The binder in this study covers a patch made up of a loop, neighbouring strands and the start of a helix on a single-stranded DNA-binding protein from a marine sediment metagenome. Every structure and every verdict on binding here is computed, and none has been tested by experiment.

Target sequence: MPIYLNNVTIGGYLVKDPDGSPTKNGLPRAKFIVAVNNPAKKKPDYIRCVAWGERAGQIARYAEKGQGIIVVGELTTTTWPDKHGMNHTTTEIVVEKFNLVGDRPTRVKPGEASVLRPTPPITAE

Starting design, a 65-residue minibinder: DEDIEDLRLFSRYYRHFSPSETIGHLRKFMRIAIEKRSPELFALTTKASREIIPDMIRREAEANQ

Computed backbone of the complex, before any changes:
């Protein structure tokens, strides 16, 4: 009986605007990288994501650099040759669901107070 | 071949597309195979259609419940 479970959830912010370029034959696709801050590490984890179809269109249209995002999907591996013929493997999240979060994108590094904007009302904690 | 690679990507991720998009892309790959006179692309597109279309019909039936 085969066992299959492949589900991942991450939250972070976009390191740059999504690449909404379709494939050569017009398959809707959006590629982006989510910076996931782990307070135990000096650098974020940079997680590659790819979306297809309607989700690709929504991400390409509405998300931008600095946007907060939550991604739910599954991990996949892709092998590709470099210019010297050596194979490389990369891991990506294939987006199943996403949510754009936050009031507006931040343009400054985390931990800086240079972004002066109204804080949303705090409801209950 | 970029067309064959696109067909492979489509065949892997077709569940992310609507049924109408799925049929449209299969028709497009078949048209390309004929225009390029590519037996490999033609065979791969035929194989993909035989797998994808029945699965799409099953998924559509489930979604209508």
């Amino acid at each position: 009986m085969p066992i299959y479970l492949n589900n991942v959830t991450i939250g972070g912010y976009l390191v740059k605007d999504p690449d909404g370029s379709p494939t050569k034959n017009g398959l809707p696709r959006a590629k982006f990288i989510v910076a996931v801050n782990n307070p135990a590490k000096k650098k974020p984890d940079y997680i590659r994501c790819v979306a297809w179809g309607e989700r690709a269109g929504q991400i390409a249209r509405y998300a931008e650099k600095g946007q907060g995002i939550i991604v739910v999907g599954e991990l996949t591996t892709t092998t590709w040759p470099d210019k010297h013929g050596m194979n490389h493997t990369t891991t990506e999240i294939v987006v199943e669901k996403f949510n754009l979060v936050g009031d507006r994108p931040t343009r400054v590094k985390p931990g800086e107070a240079s972004v002066l904007r109204p804080t949303p009302p705090i409801t209950a904690e | 071949d970029e067309d064959i690679e696109d067909l492979r990507l489509f065949s892997r991720y077709y569940r992310h597309f609507s049924p109408s998009e799925t049929i449209g892309h299969l028709r497009k790959f078949m048209r390309i195979a004929i225009e390029k006179r590519s037996p490999e692309l033609f065979a791969l597109t035929t194989k993909a259609s035989r797998e994808i279309i029945p699965d799409m019909i099953r998924r559509e039936a489930e979604a209508n419940q």

The binder meets the target through its first two helices and the loop between them. Each variant changes one binder residue and is compared with the baseline, the best design so far.

Problem: Which direction does predicted binding move with H16N?

Solution: Downward. The binder's His16, in the first helix, rests against the target's Trp52. With asparagine there, no reliable pose emerges, so its contacts are unknown. A small amide may be a poor substitute for a ring beside tryptophan.

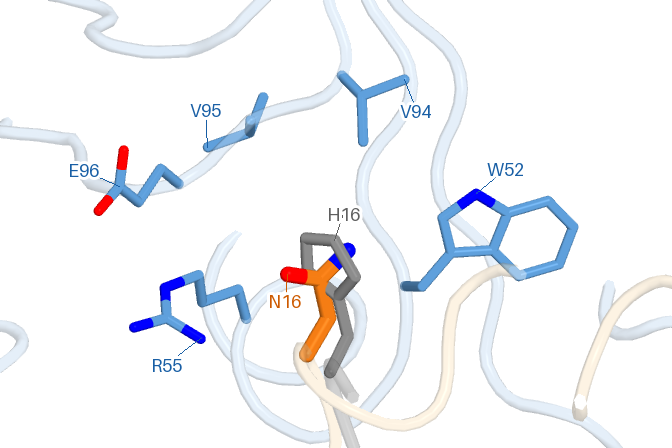
H16N near the target's Trp52 and Arg55, with the old side chain gray, the new one orange and target residues blue. Throughout, dashed lines are the polar contacts of just the one model drawn; only those that persist from model to model count as bonds in the text.

Problem: Does the L9F variant outperform the baseline at predicted binding?

Solution: No, it underperforms. The binder's Leu9, also in the first helix, lies against the target's Trp52, while the variant cannot be placed with confidence. Phenylalanine is hydrophobic too, so its larger, stiffer shape may be the trouble.

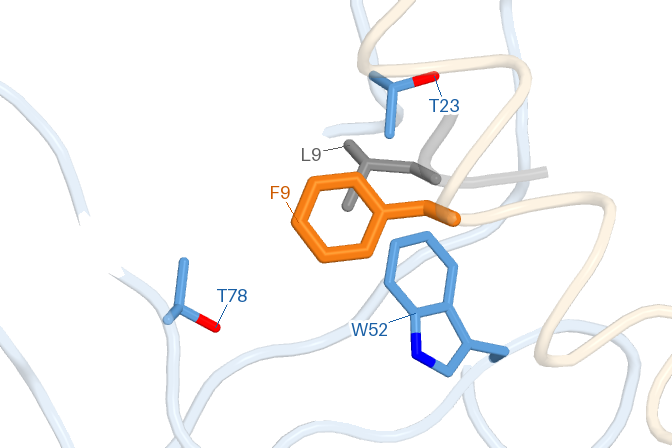
L9F with the target's Thr23, Trp52 and Thr78.

Problem: Is D6H an upgrade over the baseline for predicted binding?

Solution: No, it's a downgrade. From the first helix, the binder's Asp6 hydrogen-bonds to the target's Thr23 and Asn25 and to the backbone of its Lys24 and Asn25. The variant's pose is uncertain. A compact carboxylate can accept hydrogen bonds from several directions, which histidine probably cannot reproduce.

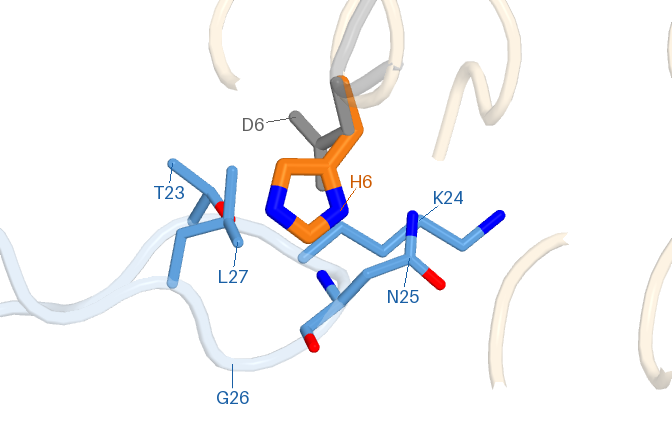
D6H laid onto the earlier design's pose, beside the target loop from Thr23 to Leu27.

Problem: Does E21M reduce predicted binding to the target?

Solution: No, it increases it. The binder's Glu21, in the second helix, only grazes the target's Pro28. Methionine settles against that proline, and the binder's His25 gains contact with the target's Gly26. A flexible, nonpolar chain plausibly suits the proline ring better than a charged one. E21M joins the baseline.

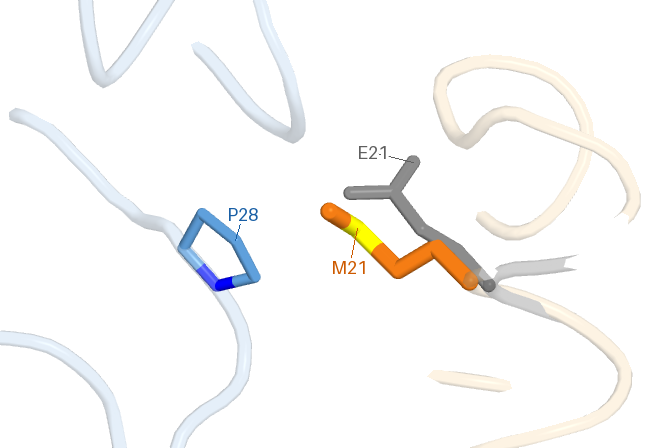
E21M beside the target's Pro28.

Problem: Which direction does predicted binding move with H16Y?

Solution: Nowhere; it stays about flat. In this baseline, the binder's His16 touches the target's Trp52 and hydrogen-bonds to its Arg55. Tyrosine lies against the target's Trp52, Arg55, Val94 and Glu96, and hydrogen-bonds to Glu96 instead. Either ring seems to serve, and the wider contact brings no clear benefit. Histidine stays.

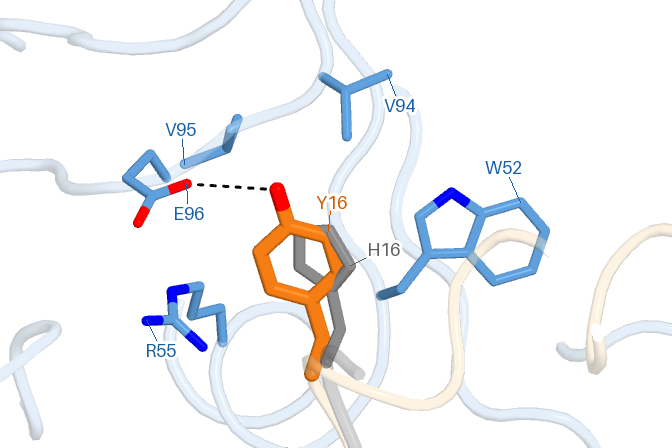
H16Y among the target's Trp52, Arg55, Val94 and Glu96.

Problem: With Met21 in the binder, does the L9F variant outperform the baseline at predicted binding?

Solution: No, it underperforms by a wide margin. Leucine's contact with the target's Trp52 again gives way to an unreliable pose. This cannot show a particular clash, but it strengthens the suspicion that phenylalanine fits poorly here.

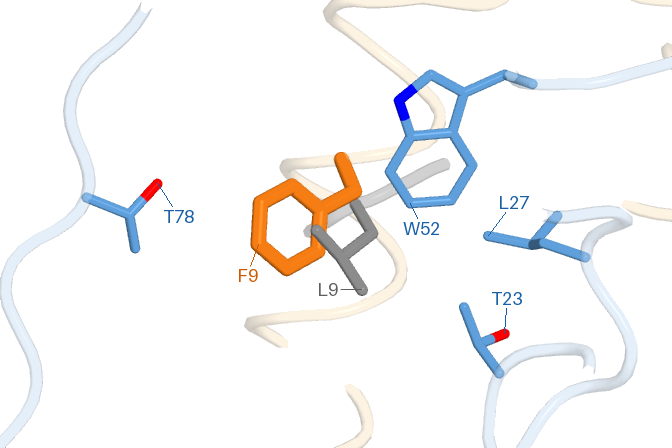
L9F with the target's Thr23, Leu27, Trp52 and Thr78.

Problem: Is M21Y an upgrade over the baseline for predicted binding?

Solution: No, it's a downgrade. Tyrosine keeps methionine's contact with the target's Pro28, reaches its Leu27 and hydrogen-bonds to its Gly26 backbone. The binder's Asp6 also gains contact with the target's Lys24, but the binder's His25 loses Gly26. The bulky ring may be intruding on its neighbour.

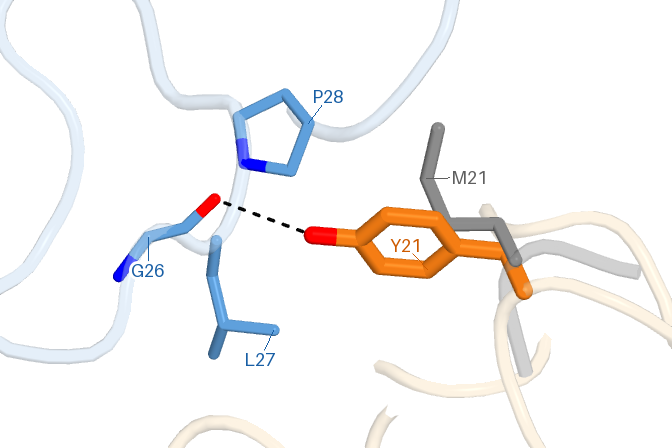
M21Y beside the target's Gly26, Leu27 and Pro28.

Problem: Does F10V reduce predicted binding to the target?

Solution: No, it roughly holds. The binder's Phe10, in the first helix, touches the target's Leu27, and so does valine. Meanwhile, the binder's His25 trades contact with the target's Gly26 for a hydrogen bond to its Asn25 backbone. An aromatic ring appears unnecessary at position 10, though the change is not kept.

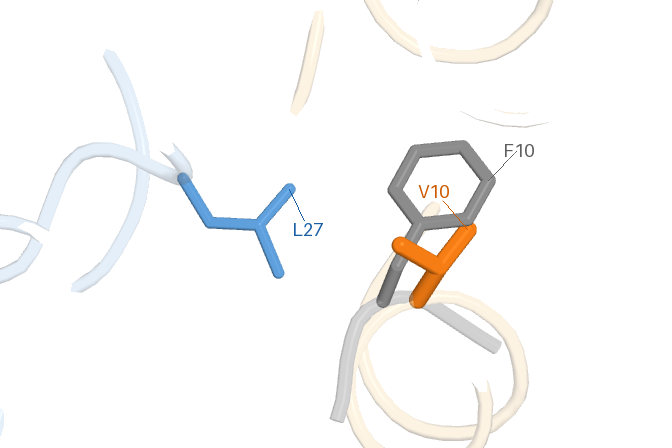
F10V beside the target's Leu27.

Problem: Which direction does predicted binding move with Y13V?

Solution: Downward. The binder's Tyr13, in the first helix, spans the target's Trp52 and Val94, whereas valine reaches only Trp52. The binder's His16 picks up Val94, but its Arg12 loses a hydrogen bond to the target's Thr76, and its Asp6 loses those to the target's Thr23 and Lys24 backbone. The large ring may help seat the whole helix.

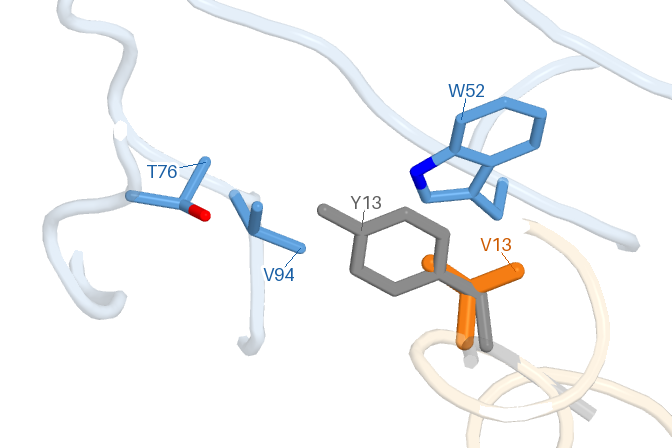
Y13V with the target's Trp52, Thr76 and Val94.

Problem: Does the H25F variant outperform the baseline at predicted binding?

Solution: Yes, it outperforms by a wide margin. The binder's His25, in the second helix, lies on the target's Gly26 and Leu27. Phenylalanine keeps both and extends to the target's Pro28. A larger, nonpolar ring probably covers this hydrophobic stretch of loop better than polar histidine. H25F is carried forward.

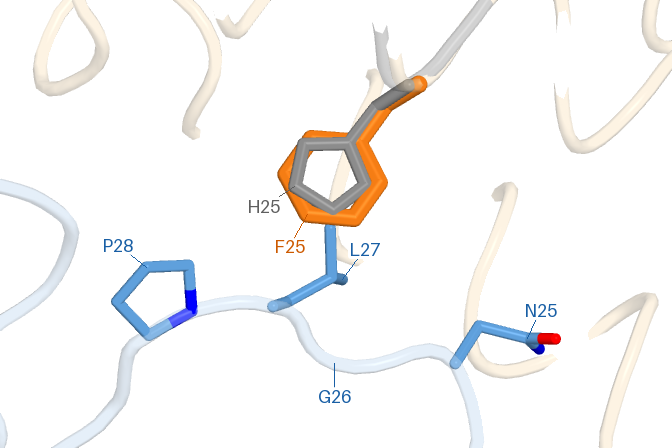
H25F along the target's Asn25, Gly26, Leu27 and Pro28.

Problem: Is Y13L an upgrade over the baseline for predicted binding?

Solution: No, it's a large downgrade. Like valine, leucine keeps the target's Trp52 but misses its Val94, and the hydrogen bond from the binder's Arg12 to the target's Thr76 disappears. Hydrophobicity alone seems insufficient without tyrosine's reach and flat face.

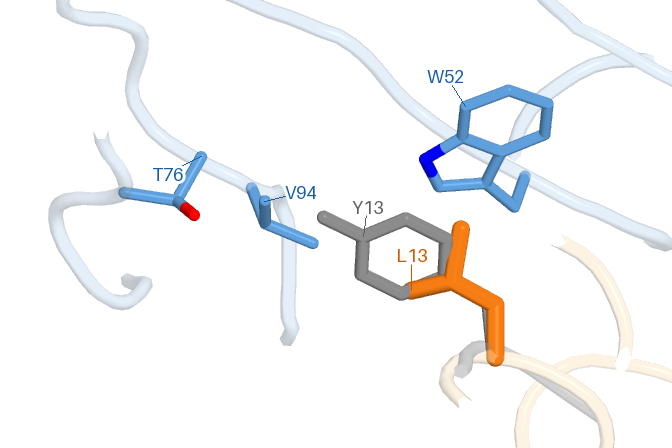
Y13L with the target's Trp52, Thr76 and Val94.

Problem: Does F10L reduce predicted binding to the target?

Solution: No, it increases it. Both side chains touch the target's Leu27, so the contacts do not explain the gain. Leucine may fit more comfortably than phenylalanine while filling more space than valine, which only matched phenylalanine in an earlier baseline. F10L is kept.

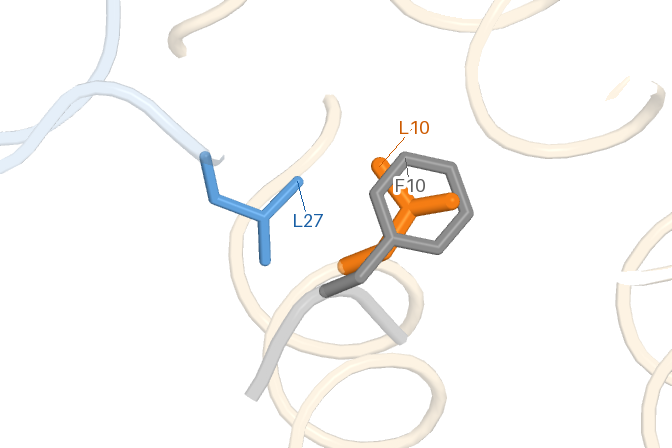
F10L beside the target's Leu27.

Problem: Which direction does predicted binding move with L10E?

Solution: Sharply downward. Glutamate still touches the target's Leu27, as leucine does. The likely cost is chemical: a carboxylate pressed against a hydrocarbon side chain gives up water and gets no polar partner in return.

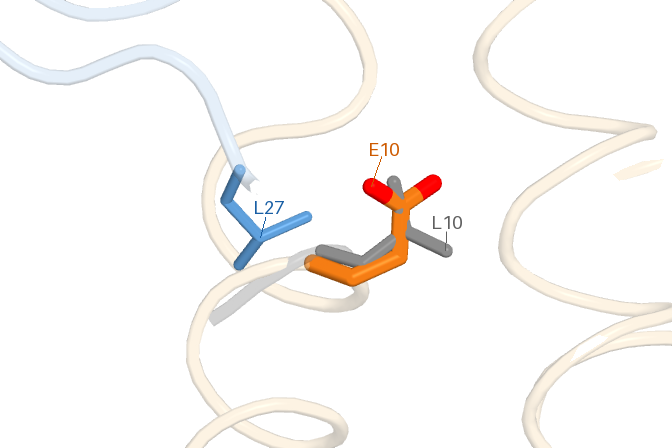
L10E beside the target's Leu27.

Problem: With Leu10, Met21 and Phe25 in the binder, does the H16N variant outperform the baseline at predicted binding?

Solution: No, it underperforms. Asparagine retains histidine's contact with the target's Trp52 and hydrogen bond to its Arg55, and adds a backbone-to-backbone hydrogen bond with its Glu54. These contacts do not account for the drop. Since tyrosine is tolerated here, a ring against the tryptophan may be what matters.

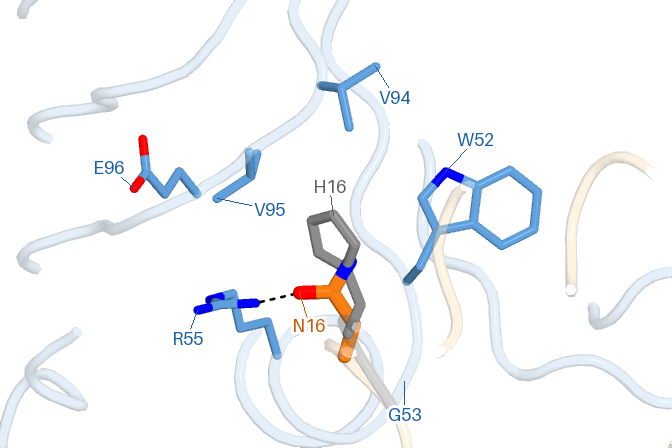
H16N near the target's Trp52, Gly53 and Arg55.

Problem: Is M21F an upgrade over the baseline for predicted binding?

Solution: No, it's a downgrade. Phenylalanine adds the target's Leu27 to methionine's Pro28 contact. However, the binder's Phe25 shifts from the target's Gly26 and Pro28 to its Asn25, and the binder's Lys28 loses its hydrogen bond to that asparagine's backbone. As with tyrosine, a ring here seems to crowd binder position 25.

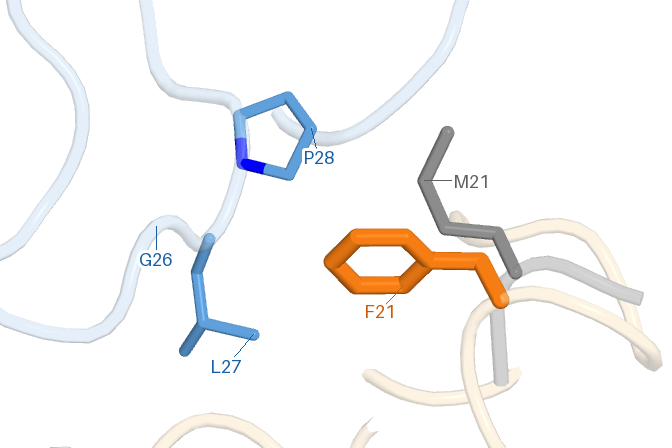
M21F beside the target's Gly26, Leu27 and Pro28.

Problem: Does F29M reduce predicted binding to the target?

Solution: Yes, it reduces it. The binder's Phe29, in the second helix, rests on the target's Asn25, as does methionine. But the binder's Phe25 again leaves the target's Gly26 and Pro28 for Asn25, suggesting that the ring at position 29 helps hold it in place.

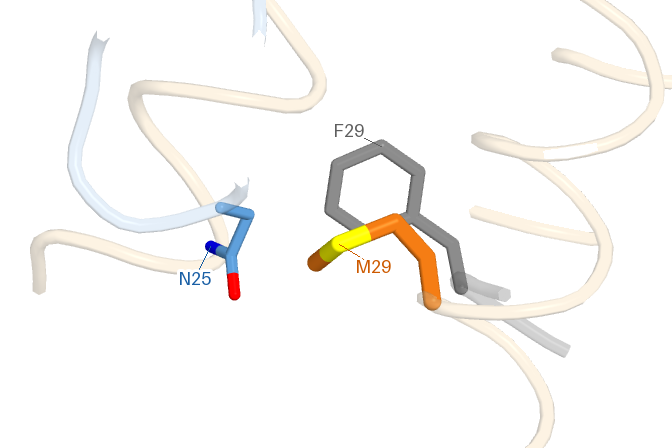
F29M beside the target's Asn25.

Problem: Which direction does predicted binding move with K28Q?

Solution: Nowhere; it stays about flat. The binder's Lys28, in the second helix, leans on the target's Asn25 and hydrogen-bonds to its backbone. Glutamine keeps only the hydrogen bond, so the positive charge and extra packing seem dispensable. Lysine stays.

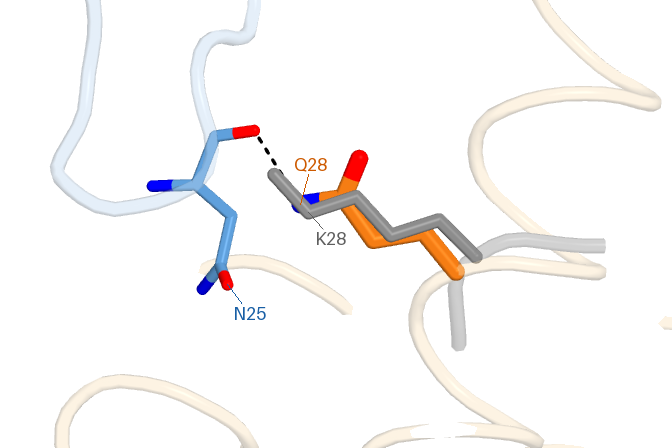
K28Q beside the target's Asn25.

The best design overall carries F10L, E21M and H25F. It has a confidently modelled interface and is predicted to bind far better than the start.

Final sequence: DEDIEDLRLLSRYYRHFSPSMTIGFLRKFMRIAIEKRSPELFALTTKASREIIPDMIRREAEANQ

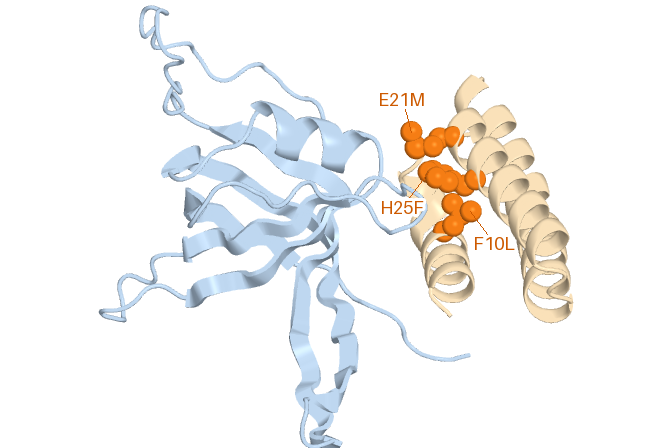
The final complex, with the target pale blue, the binder pale orange and the side chains that differ from the start as orange spheres.

The predictions favor well-fitted nonpolar side chains over the target's Gly26, Leu27 and Pro28. On the binder, that means leucine at 10, flexible methionine at 21 and phenylalanine at 25, apparently supported by Phe29. Around the target's Trp52, they favor the binder's Leu9, a Tyr13 that also reaches the target's Val94, and histidine or tyrosine at 16. The binder's Phe17, never varied, bridges these two patches from the loop between the helices.

Along the target's polar stretch from Thr23 to Asn25, the predictions favor aspartate at binder position 6 and accept either lysine or glutamine as a hydrogen-bond donor at 28. The binder's Glu2 forms a salt bridge with the target's Lys24, and its Asp3 and Arg12 hydrogen-bond to the target's Asn25 and Thr76 respectively, though none of these is tested directly.

The binder changes to avoid, by these predictions, are histidine at 6, phenylalanine at 9, a negative charge at 10, smaller aliphatic side chains at 13, asparagine at 16, aromatic rings at 21 and methionine at 29. Extra contacts alone do not improve predicted binding, especially when they come at the expense of a well-placed neighbour.